Designing a minibinder against 6,7-dimethyl-8-ribityllumazine synthase

Let us begin with the surface that the binder covered on 6,7-dimethyl-8-ribityllumazine synthase. It combined helices, where aromatic rings lay among charged side chains, with a largely looped stretch at the end of the chain. Every structure here was computed, and every verdict on binding came from a predicted score for the interface, with nothing measured.

The target sequence was: MGKINVAIVAAEFNYDVTYAMVELAKEHIKFLDANLYKVVKVPGVFDMPLAIKKVLQDEKVDCVVALGAVIEGQTEHDEIVAQHAARKIADLSLEYGKPIGLGIAGPGMSRLEAHERVSYAKRAVEAAIKMVKILREMGSNPKESEESSKDSAKAEYKTRTDYIPLSRDDFEEF

The starting binder, 70 residues long, was: MEEIDFKDFEDNEEALKQVYKEVKKRGYPVDDLSEAAYIFYQVLKYAKKNGIELTNEELVEIVMKLMKKR

Computed backbone of the complex, before any changes:
């Protein structure tokens, strides 16, 4: 079986969070010895299903990693948008028979909480790749292989909960 | 960290992108991207509270200098 071709579909909205998610996903795809085939950036989480559908139509794509952040209070409909996107993404996975790892932080999170959950990008990559392997194994002789141990990368994203606030003295050096 | 007003975030998004480019250029680990964002937001909050106006270049320079101290 060849390397797994992973496509990333990421929302640009809440760039401070989603940029970090994308970089972590790229690093983890490489760590798991998969191929980063394509990166598609869309304006927001609402726009993800259409882009994902387009990506899934590419026969070279084995799975998709969907990355976004929905921070509480930015719009009146944040929760509805996130729920609709997640439902459509699940429907697309079933329609095309290809895994989609879901790495959307929120809804109902503060910006600080979303930064603490950038590691959702890693788990989305792991889930997508593991599901490709599972589906490939289900399509082959069941005796052929099965064990596998977890390809678990235990590199954790650092938590910044104890970050020291800046003060006037920090600025006086400038 | 108290929240940043959404308008202030939009007004400073280009500077944050420059901070992220610099974090990568200087070889900081990916894990430090959120720390850089926290420092960036704290600098903006401090500047606003004290009536300090910063150019994008000054903002990036201050953030990167504070990253180095940490």
């Amino acid at each position: 079986m060849g390397k797994i071709n992973v496509a990333i579909v990421a929302a640009e909205f809440n760039y401070d969070v989603t940029y970090a998610m994308v970089e972590l996903a790229k690093e983890h795809i490489k760590f798991l010895d998969a191929n980063l085939y394509k990166v598609v950036k869309v304006p927001g989480v609402f726009d993800m299903p259409l882009a994902i559908k387009k990506v899934l139509q590419d026969e070279k794509v084995d799975c998709v990693v969907a990355l976004g952040a929905v921070i509480e209070g930015q719009t009146e409909h944040d929760e509805i948008v996130a729920q609709h996107a997640a439902r459509k993404i699940a429907d697309l996975s079933l329609e095309y028979g290809k895994p989609i790892g879901l790495g959307i932080a929120g809804p109902g999170m503060s910006r600080l909480e979303a930064h603490e959950r950038v590691s959702y990008a890693k788990r989305a990559v792991e889930a997508a790749i593991k599901m490709v392997k599972i589906l490939r194994e289900m399509g082959s002789n069941p005796k052929e292989s099965e064990e596998s141990s977890k390809d678990s990368a235990k590199a954790e994203y650092k938590t910044r909960t104890d970050y020291i606030p800046l003060s006037r003295d920090d600025f006086e050096e400038f | 960290m108290e929240e940043i007003d959404f308008k202030d975030f939009e007004d400073n998004e280009e500077a944050l992108k420059q901070v992220y480019k610099e974090v990568k250029k200087r070889g900081y680990p990916v894990d430090d991207l959120s720390e850089a964002a926290y420092i960036f937001y704290q600098v903006l909050k401090y500047a606003k509270k004290n009536g300090i106006e910063l150019t994008n270049e000054e903002l990036v320079e201050i953030v990167m200098k504070l990253m180095k101290k940490r």

The binder's first helix lay against target Y15, D16 and Y19, its second ran from around target E23 past H115 to F171, and its third met target L166 and F174. A script chose swaps in the binder, making each mutant from the best design so far, which we will call the baseline.

1. With Y20W/D32L, predicted affinity fell. Binder Y20, in the first helix, had rested against target Y15, D16 and Y19 and hydrogen-bonded to the D16 backbone, while binder D32 had only grazed target R160. Tryptophan is bulkier and lacks tyrosine's hydroxyl, so it may have fitted poorly, but the mutant could not be placed reliably, and either swap could have been responsible.

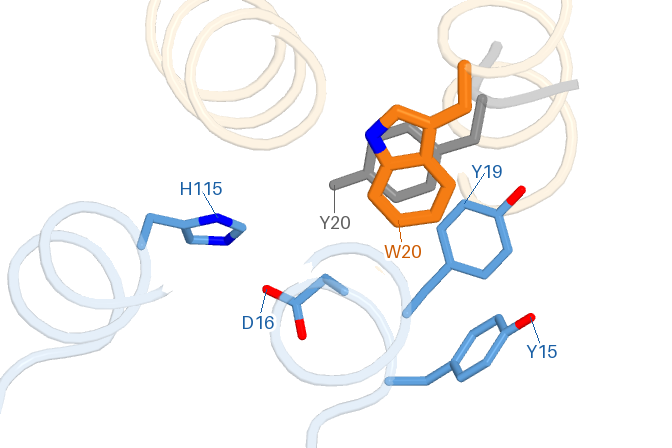
Y20W is shown with the old side chain in gray, the new one in orange, and target Y15, D16, Y19 and H115 in blue. These views use one predicted model apiece and draw its polar contacts as dashes; only those that persist from model to model count as bonds in the text.

2. E35D/K65I was inferior by the score. In the second helix, binder E35 had formed a salt bridge with target R160, and in the third, K65 had leaned on target F174. Aspartate keeps the charge with less reach, and isoleucine replaces a long, flexible cation with a branched hydrocarbon. Without a trustworthy model of the complex, the cause remained open.

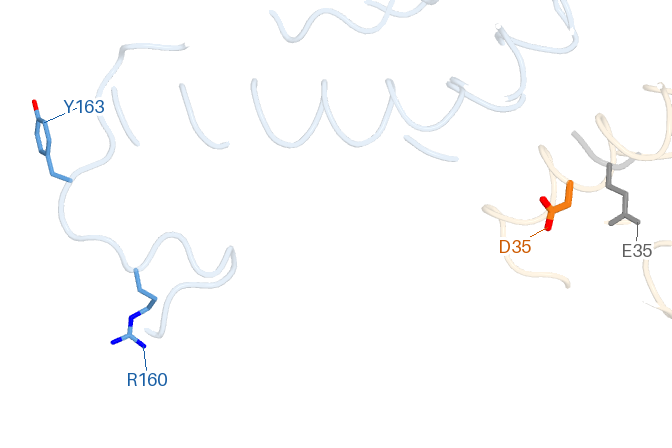
E35D is shown beside target R160 and Y163.

3. E35K/I39A left predicted affinity about the same, so the starting design remained the baseline. The salt bridge to target R160 disappeared, as did the faint touch of binder I39 on target L166. The binder shifted, and neither new residue held a lasting contact. Since even a charge reversal was tolerated here, that bridge was probably dispensable.

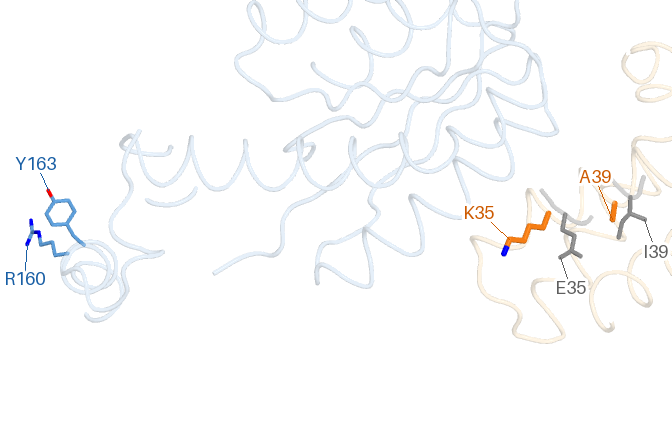
E35K/I39A is shown with target R160 and Y163.

4. The mutant I39E/Q42M was expected to be a weaker binder. Both positions, in the second helix, had met target L166, although I39 did so only lightly. A carboxylate near that leucine may have been costly, as may the loss of glutamine's amide, but the new arrangement was too uncertain to tell us.

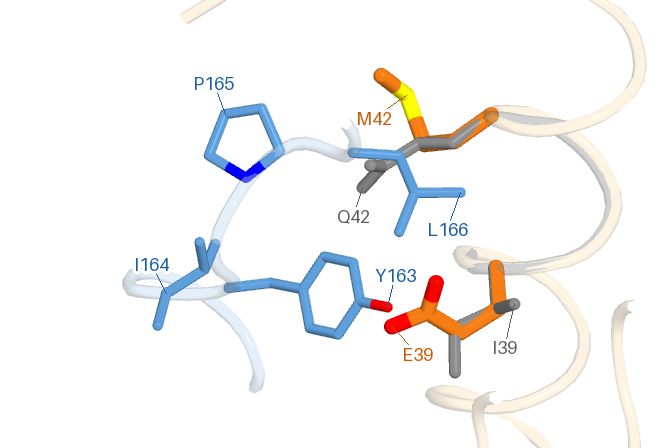
I39E/Q42M is laid onto the baseline's pose, with target Y163, I164, P165 and L166.

5. Predicted affinity decreased with Y20W/E35Q. The swaps removed the tyrosine bonded to the target D16 backbone and the charge paired with target R160, and no dependable binding mode emerged. Tryptophan at binder position 20 had now appeared in two losing mutants, whereas position 35 had once given up its acid without net harm. That pointed toward Y20W, without isolating it.

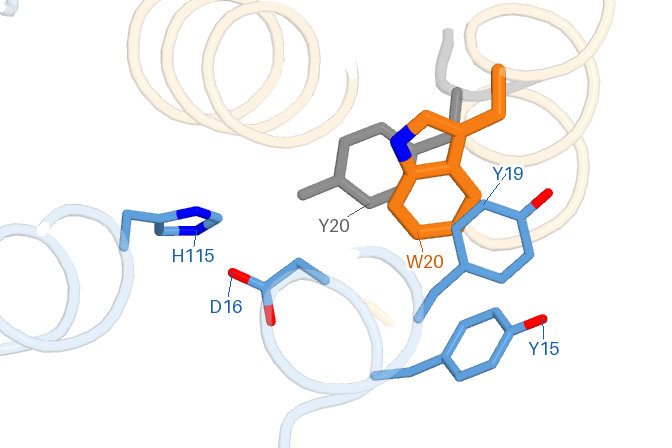
Y20W is shown among target Y15, D16, Y19 and H115.

6. With F6D/D31E, predicted affinity rose, and this mutant became the baseline. Binder F6, in the first helix, had lain against target F13, whereas D6 met target Q74 and formed a salt bridge with R111. Binder E31 kept its predecessor's contact with target Y157, despite approaching the like charge of target E27. Elsewhere, binder I4 gained target R111, and binder Y46 gained target L166 and S167. The new charge pair offered a plausible explanation, though the swaps were never tested separately.

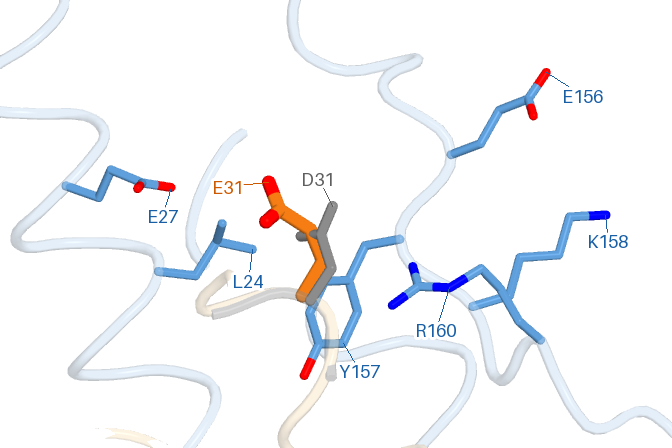
D31E is shown with nearby target residues, including E27, Y157 and R160.

7. D6F/F9Y/D32E/S34I was far inferior by the score. In the baseline, binder D6 had paired with target R111, and S34 had hydrogen-bonded to target H115 and Y157. Binder F9 had covered target N14, D16 and R111, while D32 had skimmed target R160. Hydrophobic side chains at 6 and 34 could not supply those polar bonds, which may explain the loss, but there was no reliable structure to apportion the blame.

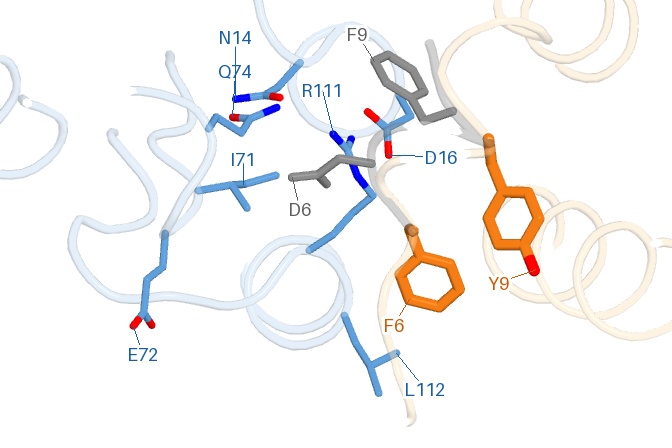
D6F/F9Y is shown with target residues including N14, D16, Q74 and R111.

8. E13Q/K65M was expected to reduce affinity. Binder position 13 brushed target Y15 both before and after. Binder K65, however, had formed a salt bridge with target E173 in this baseline, and methionine found no stable partner. The binder moved, and its E31, V43 and Y46 lost target Y157, F171 and L166, respectively. Together with the earlier isoleucine mutant, this suggested that lysine suited position 65.

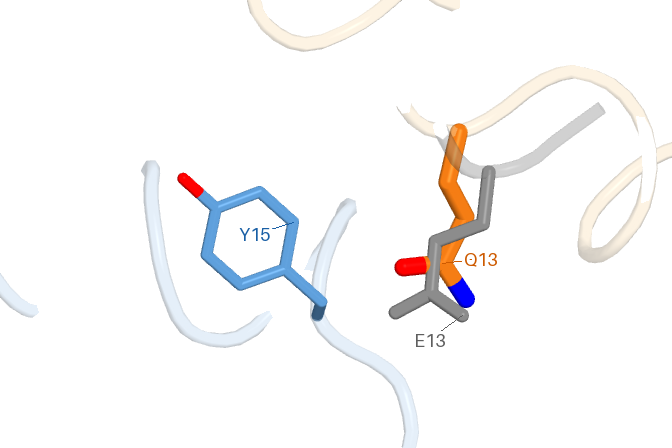
E13Q is shown next to target Y15.

9. For M1L/F9Y/S34Y/N50Q, predicted affinity fell. Binder L1 settled onto target L112, Y9 added a hydrogen bond to the target Y15 backbone, and Q50 lost a marginal contact with target R168. Binder Y34 lay against target H115 and E116 but lacked serine's hydrogen bonds. The binder shifted, gaining a bond to target S110 but losing contacts with Q74, Y157 and F171, and its K24 neared the like-charged target K26. Perhaps a large ring at 34 displaced the helix, although any of the swaps could have contributed.

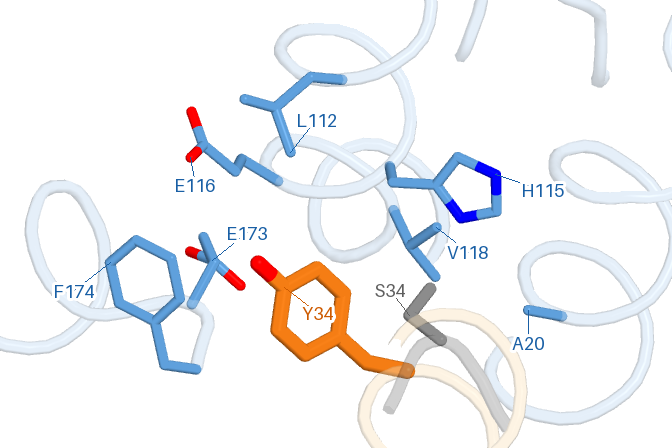
S34Y is shown with target residues including L112, H115, E116 and V118.

10. The single swap E58K left predicted affinity essentially unchanged and was not kept. Binder E58, in the third helix, had made no persistent contact, whereas lysine reached target F174. Meanwhile, binder D6 lost touch with target Q74. A new contact, we see, did not by itself make a better design.

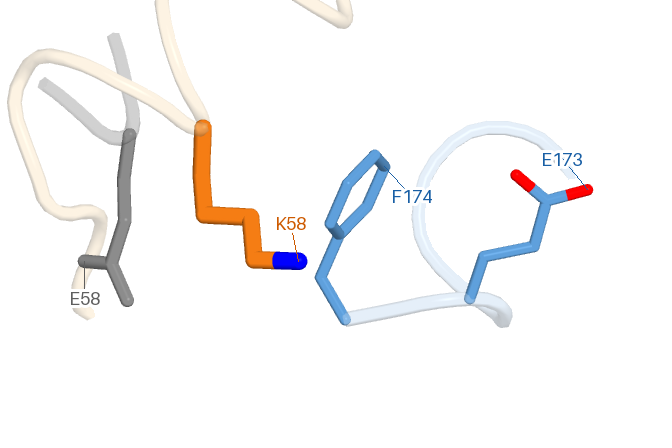
E58K is shown beside target E173 and F174.

11. E35Q/Y38I was superior by the score and became the baseline. Binder Q35 stayed against target R160 without the salt bridge. At binder position 38, tyrosine had been touching target L112, but isoleucine nestled among L112, H115, T161 and Y163. Binder Q42 also gained contact with target Y163 and a hydrogen bond to the I164 backbone. The smaller, branched side chain may have let the second helix sit more snugly, though the credit belonged to the pair.

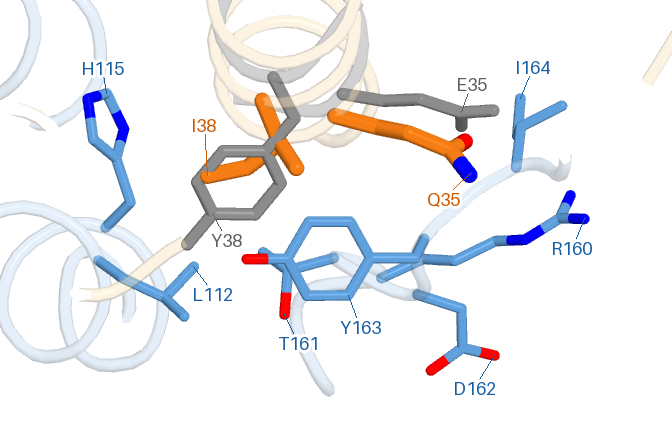
E35Q/Y38I is shown with target residues including L112, H115, R160, T161 and Y163.

12. With F9Y alone, predicted affinity increased, and the swap was carried forward. The binder's ring remained against target N14, D16 and R111, and exchanged packing against Y15 for a hydrogen bond to its backbone. Here we could credit one swap, most likely through its added hydroxyl. F9Y had also appeared in two losing mutants, where its companions or the older baseline presumably masked the benefit.

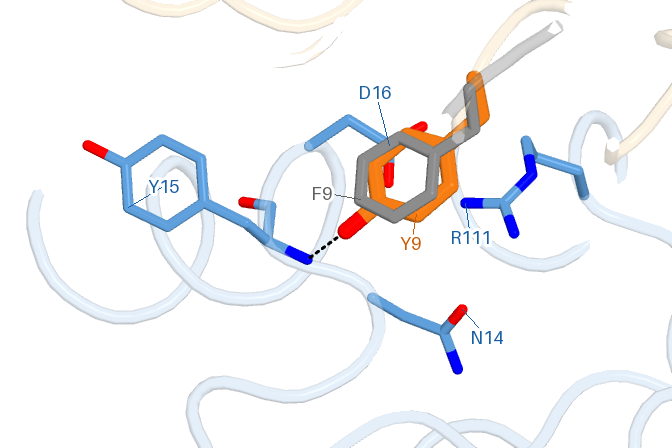
F9Y is shown among target N14, Y15, D16 and R111.

13. E13L/L44V/E58K/K69R was expected to enhance affinity, and all four swaps entered the baseline. Binder L13 rested on target Y15, which glutamate had scarcely reached. Binder position 44 still had no regular partner, K58 lay on target F174 as E58 by now had done, and R69 preserved the salt bridge to target D170. Other contacts rearranged: binder E3 bonded to target S110, for example, while hydrogen bonds to the backbone of target R160 and D162 disappeared. Leucine against an aromatic ring was an attractive explanation, but an untested one.

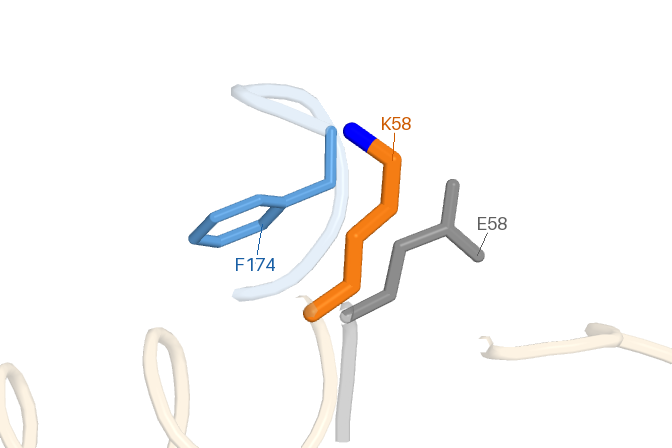
E58K is shown with target F174.

14. I4Y/Q42I was about level by the score, so the baseline stood. In the binder's opening loop, Y4 kept target R111 but lost L112. Binder I42 traded target Y163 and the I164 backbone bond for contact with L166. Hydrogen bonds appeared to target Q74 and H115, while the binder's first three residues let go of target L112, Y163 and S110. The gains and losses seemed to cancel.

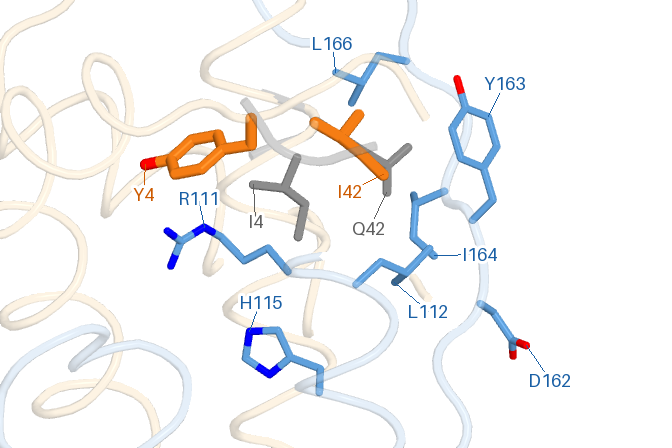
I4Y/Q42I is shown with target residues including R111, L112, Y163, I164 and L166.

15. Y9D/D32W/A37L/N50E was expected to be a much weaker binder and was set aside. Binder Y9 had bonded to the backbone of target N14 and Y15, and aspartate would both remove its ring and bring an acid near target D16. Binder A37 and N50 had only grazed target H115 and R168, respectively, and D32 had lacked a consistent partner. Repulsion at 9 or crowding at 37 seemed plausible, but the mutant could not be positioned with confidence.

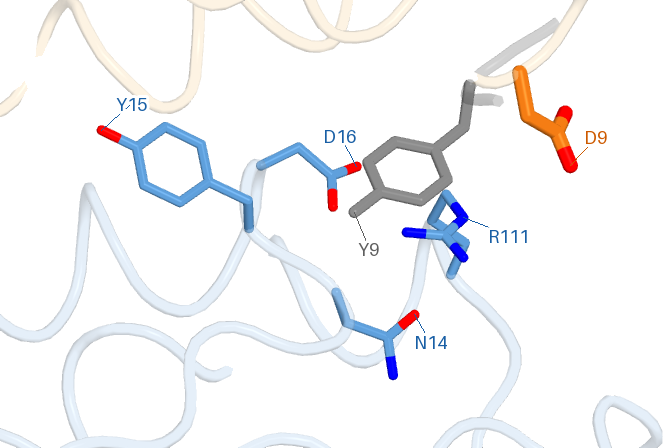
Y9D is laid onto the baseline's pose, with target N14, Y15, D16 and R111.

The best design overall was therefore mutant 13, far superior to the start by the score and with a confidently predicted interface. It carried F6D/F9Y/E13L/D31E/E35Q/Y38I/L44V/E58K/K69R.

Its sequence was: MEEIDDKDYEDNLEALKQVYKEVKKRGYPVEDLSQAAIIFYQVVKYAKKNGIELTNEKLVEIVMKLMKRR

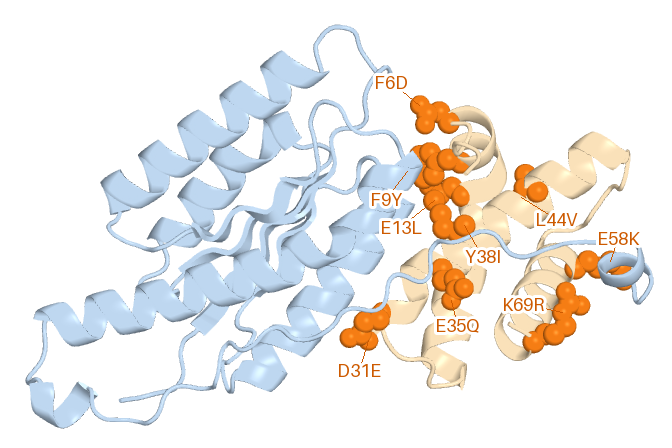
The whole final complex is shown with the target in pale blue, the binder in pale orange, and side chains that differ from the start as orange spheres.

So what did this target want from a binder? In the first helix, the predictions favored tyrosine at 9, where a ring could cover target N14, D16 and R111 while a hydroxyl reached the backbone. That was the only gain traced to a single swap. With less certainty, they favored an acid at 6 facing target R111, leucine at 13 against target Y15, and the original tyrosine at 20.

In the second helix, they favored a small hydrogen-bonding residue at 34 beside target H115 and a compact hydrophobic one at 38 between target L112 and Y163, while position 35 needed no negative charge. Binder V30, L33, Y41, Y46, I62 and L66 also carried the modelled interface, although they were never varied. In the third helix, the preferred design kept positive side chains at 65 and 69, opposite target E173 and D170.

What the predictions disfavored, always in combination with other swaps, was an acid at 9 or 39, tryptophan at 20, a bulky residue at 34, and hydrophobic replacements for the charges at 6 and 65.